# Shaping a helical minibinder for a bacterial cyclophilin-like protein

How can a small helical protein grip a surface made largely of loops, where aromatic rings, exposed backbone and lysines lie side by side? It must cover the greasy parts without stranding polar groups away from water. That is the challenge posed by this target, a bacterial cyclophilin-like domain-containing protein.

Target sequence: MKLKITIEGNTATAILYNTPTSRDFVTMLPLTVEMDDYANTEKIFYPSRKLSVQDAPKGFNPSVGDITLYAPWGNIALFYKDFGYSNGLISLGKITSGIEYFKVKGKIAVTFELEQ

Starting binder, 63 residues: MSERERRLAAQVRRNLAEFLQTELDEAEDPEEIDELLEMLEALEEMPDATVEEIDQYFRRFLQ

In silico complex, binder last:
Amino acid sequence: MKLKITIEGNTATAILYNTPTSRDFVTMLPLTVEMDDYANTEKIFYPSRKLSVQDAPKGFNPSVGDITLYAPWGNIALFYKDFGYSNGLISLGKITSGIEYFKVKGKIAVTFELEQ
Amino acid sequence: MSERERRLAAQVRRNLAEFLQTELDEAEDPEEIDELLEMLEALEEMPDATVEEIDQYFRRFLQ
């Protein structure tokens, strides 16, 4: 599944894996949210509802471009830096172009939409 | 605290409680079990906490 992501008038692209969590996220699209920095490693936002964690592995080590769900708090986290192993972190997909648009400090307006 | 902030805090608290309970259900190490029970008890004692307060308290356990 492919995403078009619009950030303050710029366009990024991503792929989503075919997992229960990713399919659940797709049901919310198109989605416009404000994302904010967390720990200078990621942009986050909180979905309006709980996403499925069915069949998710225990955790993983995120890399630049990873789009994830952090199950303990229920937020989406999009990494623009590598980070260590995180229990409860679930991979949704990965940015394929335009990661630089997420490295802008502070709150950004982001639109996620499924690309045909 | 605004209504939106209150709803977000309640959402985060519910998610964390469910996550901790799932971890507790699978845990076999006595030290891990004790820590999980402590976290669940602490969470129950924070009914009006903001997301920032929850993050500040639980950060050391979840990262």
């Amino acid at each position: 599944m492919k995403l078009k992501i619009t950030i303050e008038g710029n366009t990024a692209t991503a792929i989503l894996y075919n997992t229960p969590t990713s399919r659940d996220f797709v049901t919310m699209l198109p989605l416009t949210v404000e994302m904010d920095d967390y720990a200078n490693t990621e942009k986050i936002f909180y979905p309006s509802r709980k996403l499925s964690v069915q069949d998710a592995p225990k955790g993983f080590n995120p890399s630049v471009g990873d789009i994830t769900l952090y199950a303990p708090w229920g937020n989406i986290a999009l990494f623009y830096k590598d980070f260590g192993y995180s229990n409860g972190l679930i991979s949704l997909g990965k940015i394929t172009s335009g990661i630089e648009y997420f490295k802008v400090k502070g709150k950004i307006a982001v639109t996620f939409e499924l690309e045909q | 605290m605004s209504e939106r902030e209150r709803r977000l805090a309640a959402q985060v608290r519910r998610n964390l409680a469910e996550f901790l309970q799932t971890e507790l259900d699978e845990a076999e190490d006595p030290e891990e079990i004790d820590e999980l029970l402590e976290m669940l008890e602490a969470l129950e004692e924070m009914p009006d906490a903001t997301v920032e307060e929850i993050d500040q308290y639980f950060r050391r356990f979840l990262q």

All structures and binding effects here are computed rather than measured, and may be mistaken. Each mutant is made from the best design so far and compared with it.

## Helix 1 and the target's loops

Problem: Binder Q11 hydrogen-bonds to the backbone of target P47, while binder E23 forms a salt bridge with target K58 and a hydrogen bond with N87. Say whether Q11→E with E23→D hurts or helps predicted binding.

Solution: It hurts, and the mutant is dropped. No reliable bound arrangement emerges. Glutamate lacks glutamine's hydrogen-bond donor, and aspartate may fall short of the lysine, so either could be responsible.

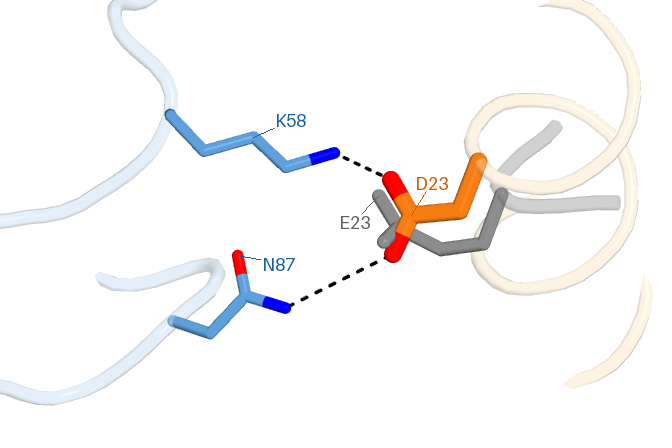
E23→D near target K58 and N87, with the old side chain gray, the new one orange and target residues blue. Here and below, any dashes link polar atoms that lie close in one sampled model; the text goes by what most predictions agree on, which may be fewer bonds.

Problem: Binder F19 rests against target P72 and G88. Binder L62, in helix 3, contacts P72 and makes a backbone hydrogen bond to target Y70. With F19→Y and L62→F, is predicted binding less or more avid?

Solution: More avid, and both substitutions are kept. Y19 lies against target A71 and P72, F62 meets P72 and W73, and binder N15 gains hydrogen bonds to the A71 and P72 backbone. Aromatic rings plausibly suit this proline and tryptophan patch, though neither substitution is tested alone.

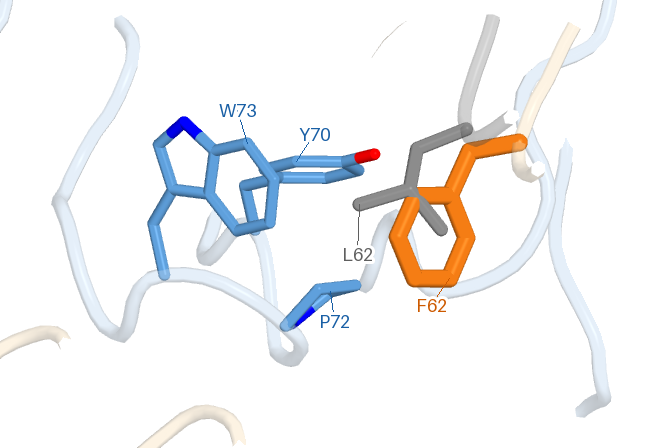
L62→F beside target Y70, P72 and W73.

Problem: Binder N15 hydrogen-bonds to the backbone of target A71, P72 and W73, and leans on W73. Would N15→R change predicted binding?

Solution: Yes, it becomes far weaker, so N15 stays. The model cannot place this mutant with confidence. A long, positive side chain probably fits poorly against this loop, close to target K50.

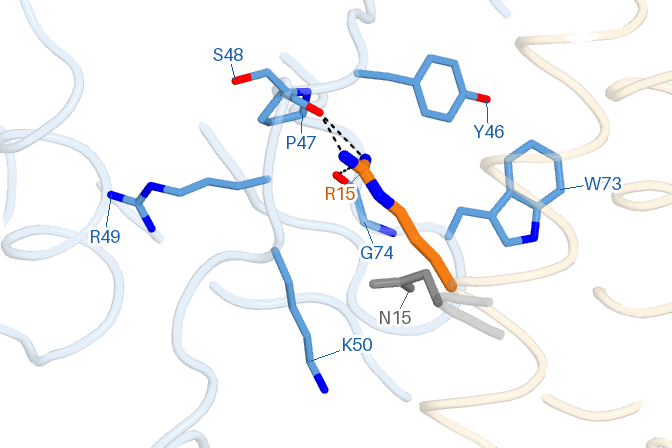
N15→R among target residues including K50, W73 and G74.

Problem: Binder L16 contacts target P72 and W73, and binder Y19 covers A71 and P72. Rate L16→A with Y19→I for predicted binding: helpful, harmful or neutral?

Solution: Very harmful, and both are discarded. No dependable complex is found. Both side chains shrink, which probably uncovers the patch around target P72.

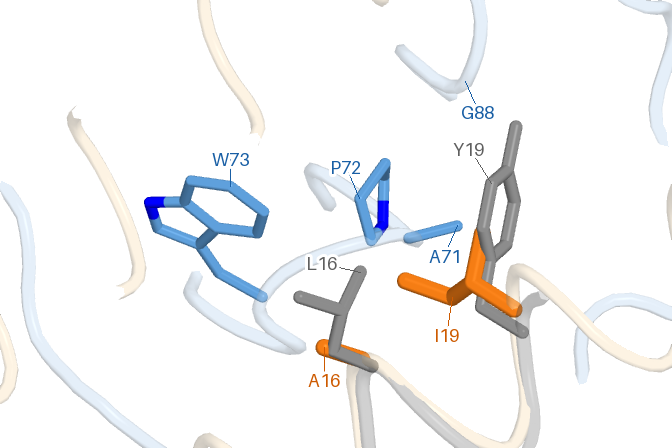
Y19→I and L16→A, overlaid on the earlier design's pose, with target A71, P72, W73 and G88.

Problem: Binder E26, in helix 1, has no lasting contact with the target. Does E26→R hurt or help predicted binding?

Solution: It helps, and R26 is carried forward. The arginine makes no lasting contact either, but binder Y19 now reaches target G88. Reversing a charge in this acidic stretch may settle the helix, an indirect effect at most.

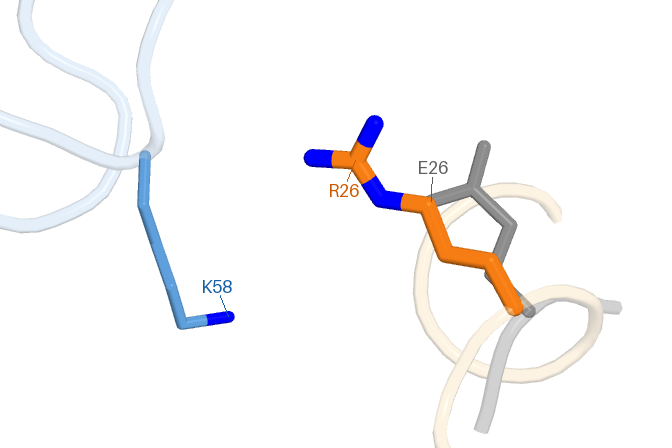
E26→R with target K58.

## Helix 3 and the outlying positions

Problem: Binder F58, in helix 3, sits against target W73. Is the F58→W mutant expected to bind less or more avidly?

Solution: Less avidly, so F58 remains. W58 contacts target P72 instead. Binder N15 gains a hydrogen bond to target K50, but binder F62 loses its packing on P72 and W73 and its backbone hydrogen bond with target N87. The larger ring seems to crowd out its neighbour.

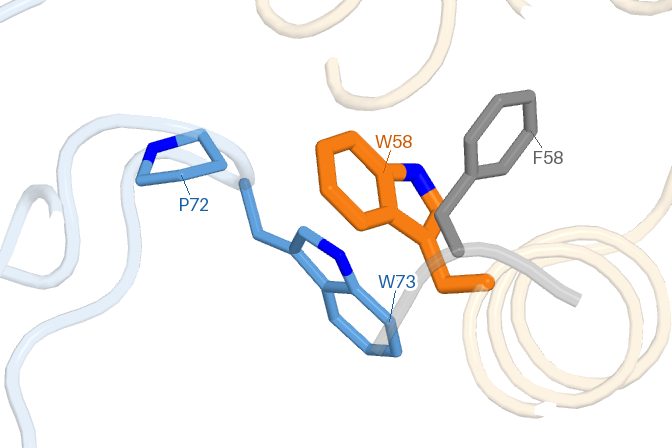
F58→W beside target P72 and W73.

Problem: Binder D25, in helix 1, keeps no regular contact with the target. Would D25→R make any difference to predicted binding?

Solution: Essentially none, and it is not adopted. R25 also stays clear, while binder Y19 loses touch with target G88. Positive charge in this stretch is apparently no general benefit.

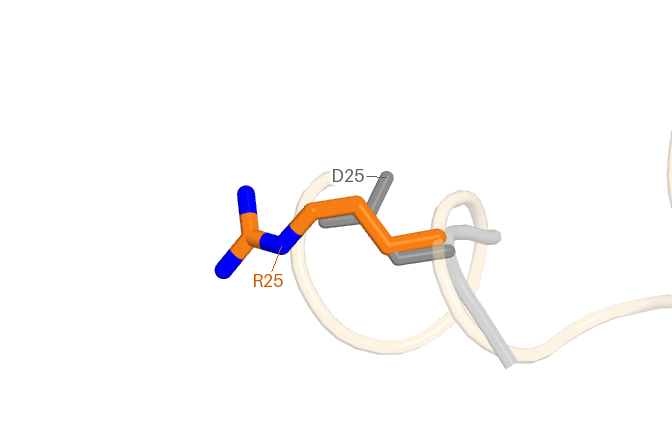
D25→R, with no target residue close enough to draw.

Problem: Binder I54 contacts target W73, and binder D55 both hydrogen-bonds to and presses against target Y38 and W73. How would you rate I54→V with D55→S for predicted binding?

Solution: Harmful, and neither is kept. Both new residues still touch W73, but S55 hydrogen-bonds only to Y38. Binder F58 slips off W73, and F62 loses its backbone bond with target N87. Shorter side chains probably seat helix 3 less well.

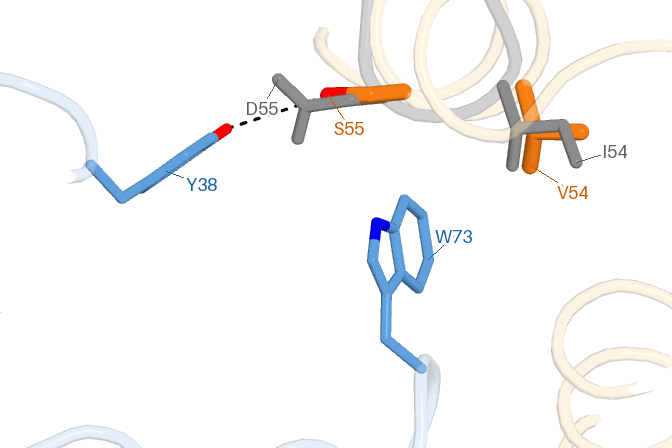
D55→S and I54→V beside target Y38 and W73.

Problem: Neither binder A17, in helix 1, nor L43, in helix 2, consistently touches the target. Say whether A17→G with L43→H hurts or helps predicted binding.

Solution: It helps, and both join the best design so far. Neither new residue engages the target, so the contacts do not explain the gain.

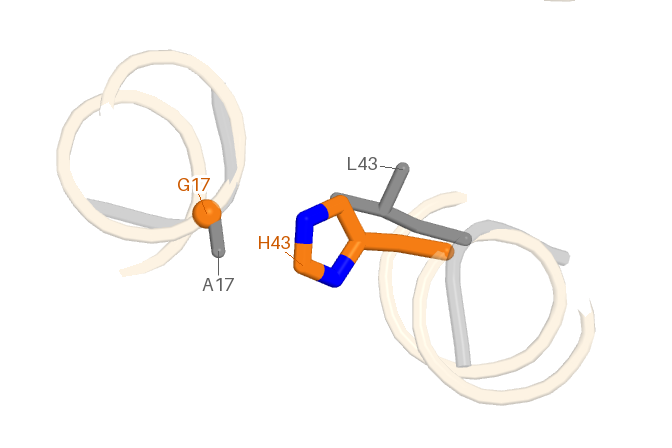
A17→G and L43→H, with no target residue near enough to show.

## Position 15 and the rim of the interface

Problem: Binder N15 now bonds to the backbone of target A71 and P72 and leans on W73. Binder D34, in helix 2, has no stable target contact. With N15→Y and D34→E, is predicted binding less or more avid?

Solution: Far less avid, and the pair is rejected. Y15 hydrogen-bonds to the backbone of target K50 and lies against K50, W73 and G74, while E34 stays out of contact. Binder D55 loses its hydrogen bond to W73. Lost hydrogen bonds may matter, but the cost cannot be assigned to either substitution.

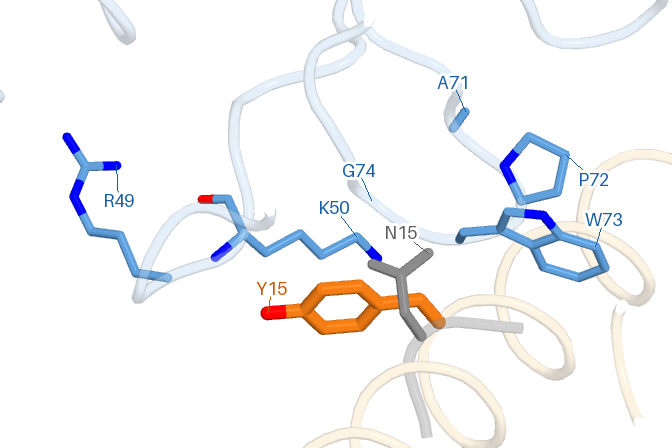
N15→Y among target K50, A71, P72, W73 and G74.

Problem: Binder N15 and L16 both hold the target's P72 and W73, and binder E18 forms a salt bridge with target K50. Would N15→Q, L16→A and E18→R together alter predicted binding?

Solution: Yes, it is much weaker, and none is kept. The bound arrangement becomes uncertain. The amide shifts outward, leucine's bulk disappears, and a positive charge replaces K50's partner. Any of these could contribute.

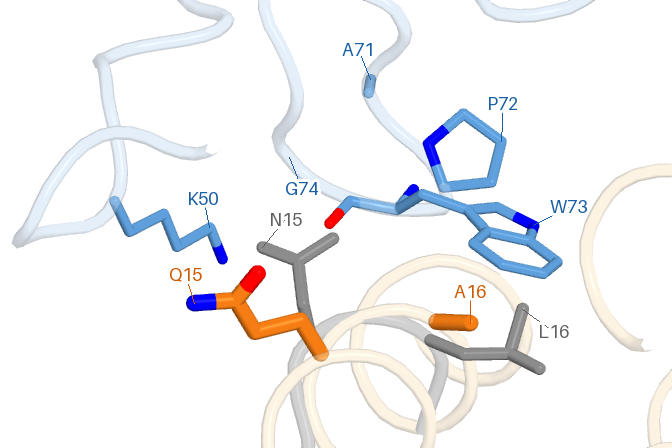
N15→Q and L16→A near target K50, P72 and W73.

Problem: Binder T50, in the loop before helix 3, makes no persistent target contact. Rate T50→S for predicted binding: helpful, harmful or neutral?

Solution: Harmful, so T50 stays. Serine makes no such contact either, leaving the loss unexplained by the interface.

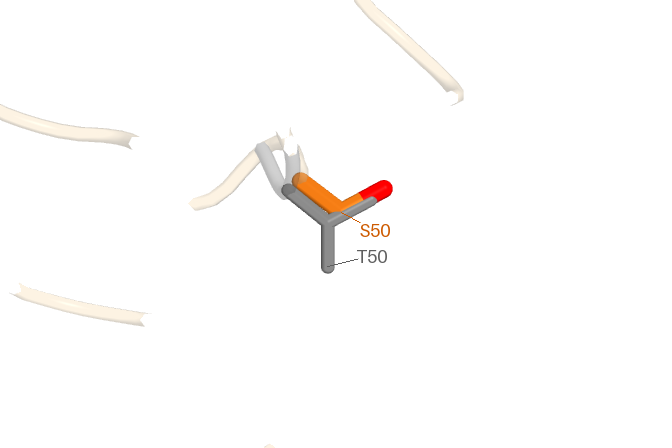
T50→S, with no target residue within drawing range.

Problem: Binder E32, in helix 2, forms a salt bridge with target K58, and the binder's terminal Q63 grazes target F83, Y85 and S86. Does E32→D with Q63→H hurt or help predicted binding?

Solution: It hurts greatly, and both are dropped. D32 loses the salt bridge, and H63 only brushes target N87. Binder D55 loses its hydrogen bond to target W73, and F62 lets go of N87. Aspartate may be too short, while histidine may disturb the end of helix 3.

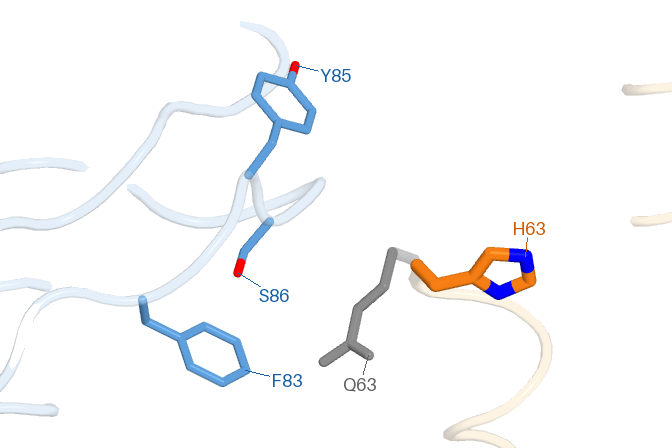
Q63→H near target F83, Y85 and S86.

Problem: Starting again from binder E32, paired with target K58, and Q63, at the target's rim, is E32→K with Q63→M expected to bind less or more avidly?

Solution: Less avidly, so both originals remain. K32 has no lasting partner, M63 just skims target Y85, and binder E23 also loses its salt bridge with K58. The lysine seems to favor acids that can reach it, although position 63 changes in both mutants too.

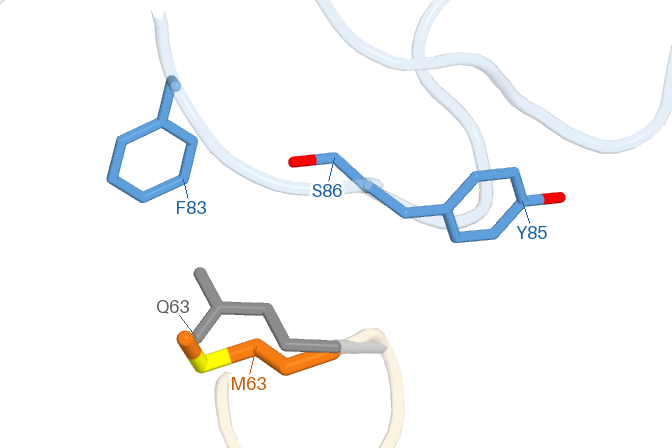
Q63→M near target F83, Y85 and S86.

Problem: Binder N15 bonds to the backbone of target A71 and P72 and touches W73. Binder T22, in helix 1, and R60, in helix 3, lack steady target contacts. Would N15→Y, T22→D and R60→P change predicted binding?

Solution: Yes, it becomes stronger, and all three are kept. Y15 again bonds to the target's K50 backbone and covers K50, W73 and G74, while D22 and P60 stay out of contact. Tyrosine made the same contacts in the much poorer mutant with D34→E, so the accompanying substitutions appear to matter, and none earns the credit alone.

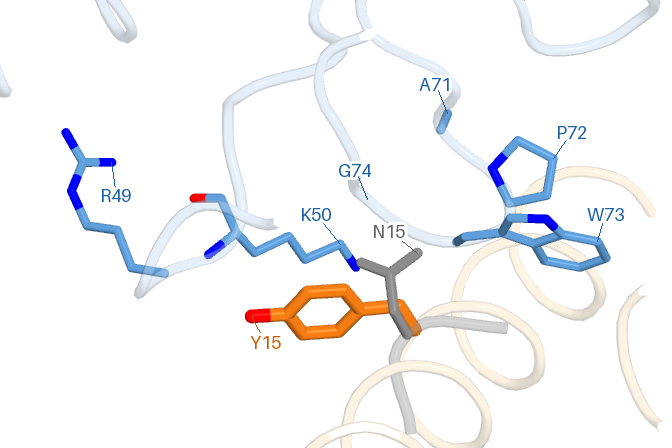
N15→Y beside target K50, P72, W73 and G74.

Problem: Binder Y15 spans target K50, W73 and G74 and bonds to the K50 backbone. How would you rate Y15→D for predicted binding?

Solution: Very harmful, so Y15 stays. D15 makes only glancing contacts, and binder Q63 loses its packing against target F83. Aspartate probably covers too little surface and, like arginine, brings charge to a partly buried spot.

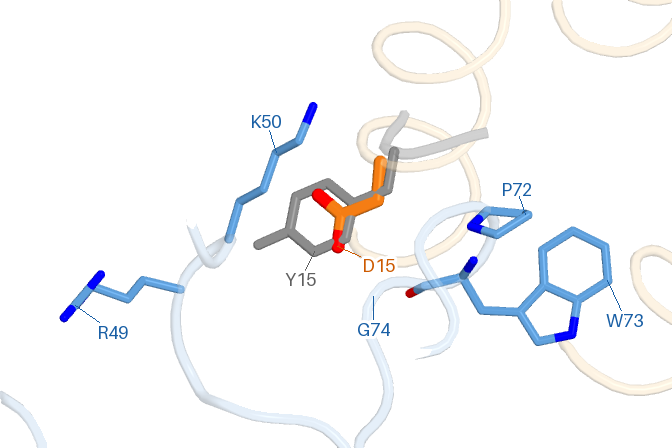
Y15→D near target K50, P72, W73 and G74.

## What this target wants

The best design overall carries N15→Y, A17→G, F19→Y, T22→D, E26→R, L43→H, R60→P and L62→F. It is predicted to bind far better than the starting design, with a confidently modelled interface.

Final sequence: MSERERRLAAQVRRYLGEYLQDELDRAEDPEEIDELLEMLEAHEEMPDATVEEIDQYFRPFFQ

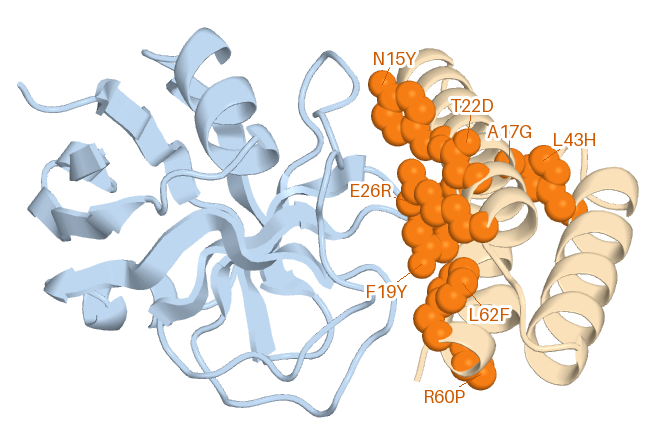
The final complex, with the target pale blue, the binder pale orange and side chains that differ from the start as orange spheres.

The predictions favor enclosing target P72 and W73 with nonpolar and aromatic side chains: binder V12, L16 and Y19 from helix 1, and I54, F58 and F62 from helix 3. Binder L8 and V12 also cover target Y46. Position 15 suits an uncharged residue that hydrogen-bonds to target backbone, either asparagine or, with suitable companions, tyrosine.

Around this core, they favor binder D55 bonding to target Y38 and W73, with binder R59 also holding Y38. Glutamates meet the target's lysines: binder E18 for K50, and E23 and E32 for K58.

They disfavor charge at binder position 15, tryptophan at 58 and serine at 50. Mutants that shrink the core side chains, or shorten or reverse those glutamates, also fare worse in the models, though each changes several residues at once.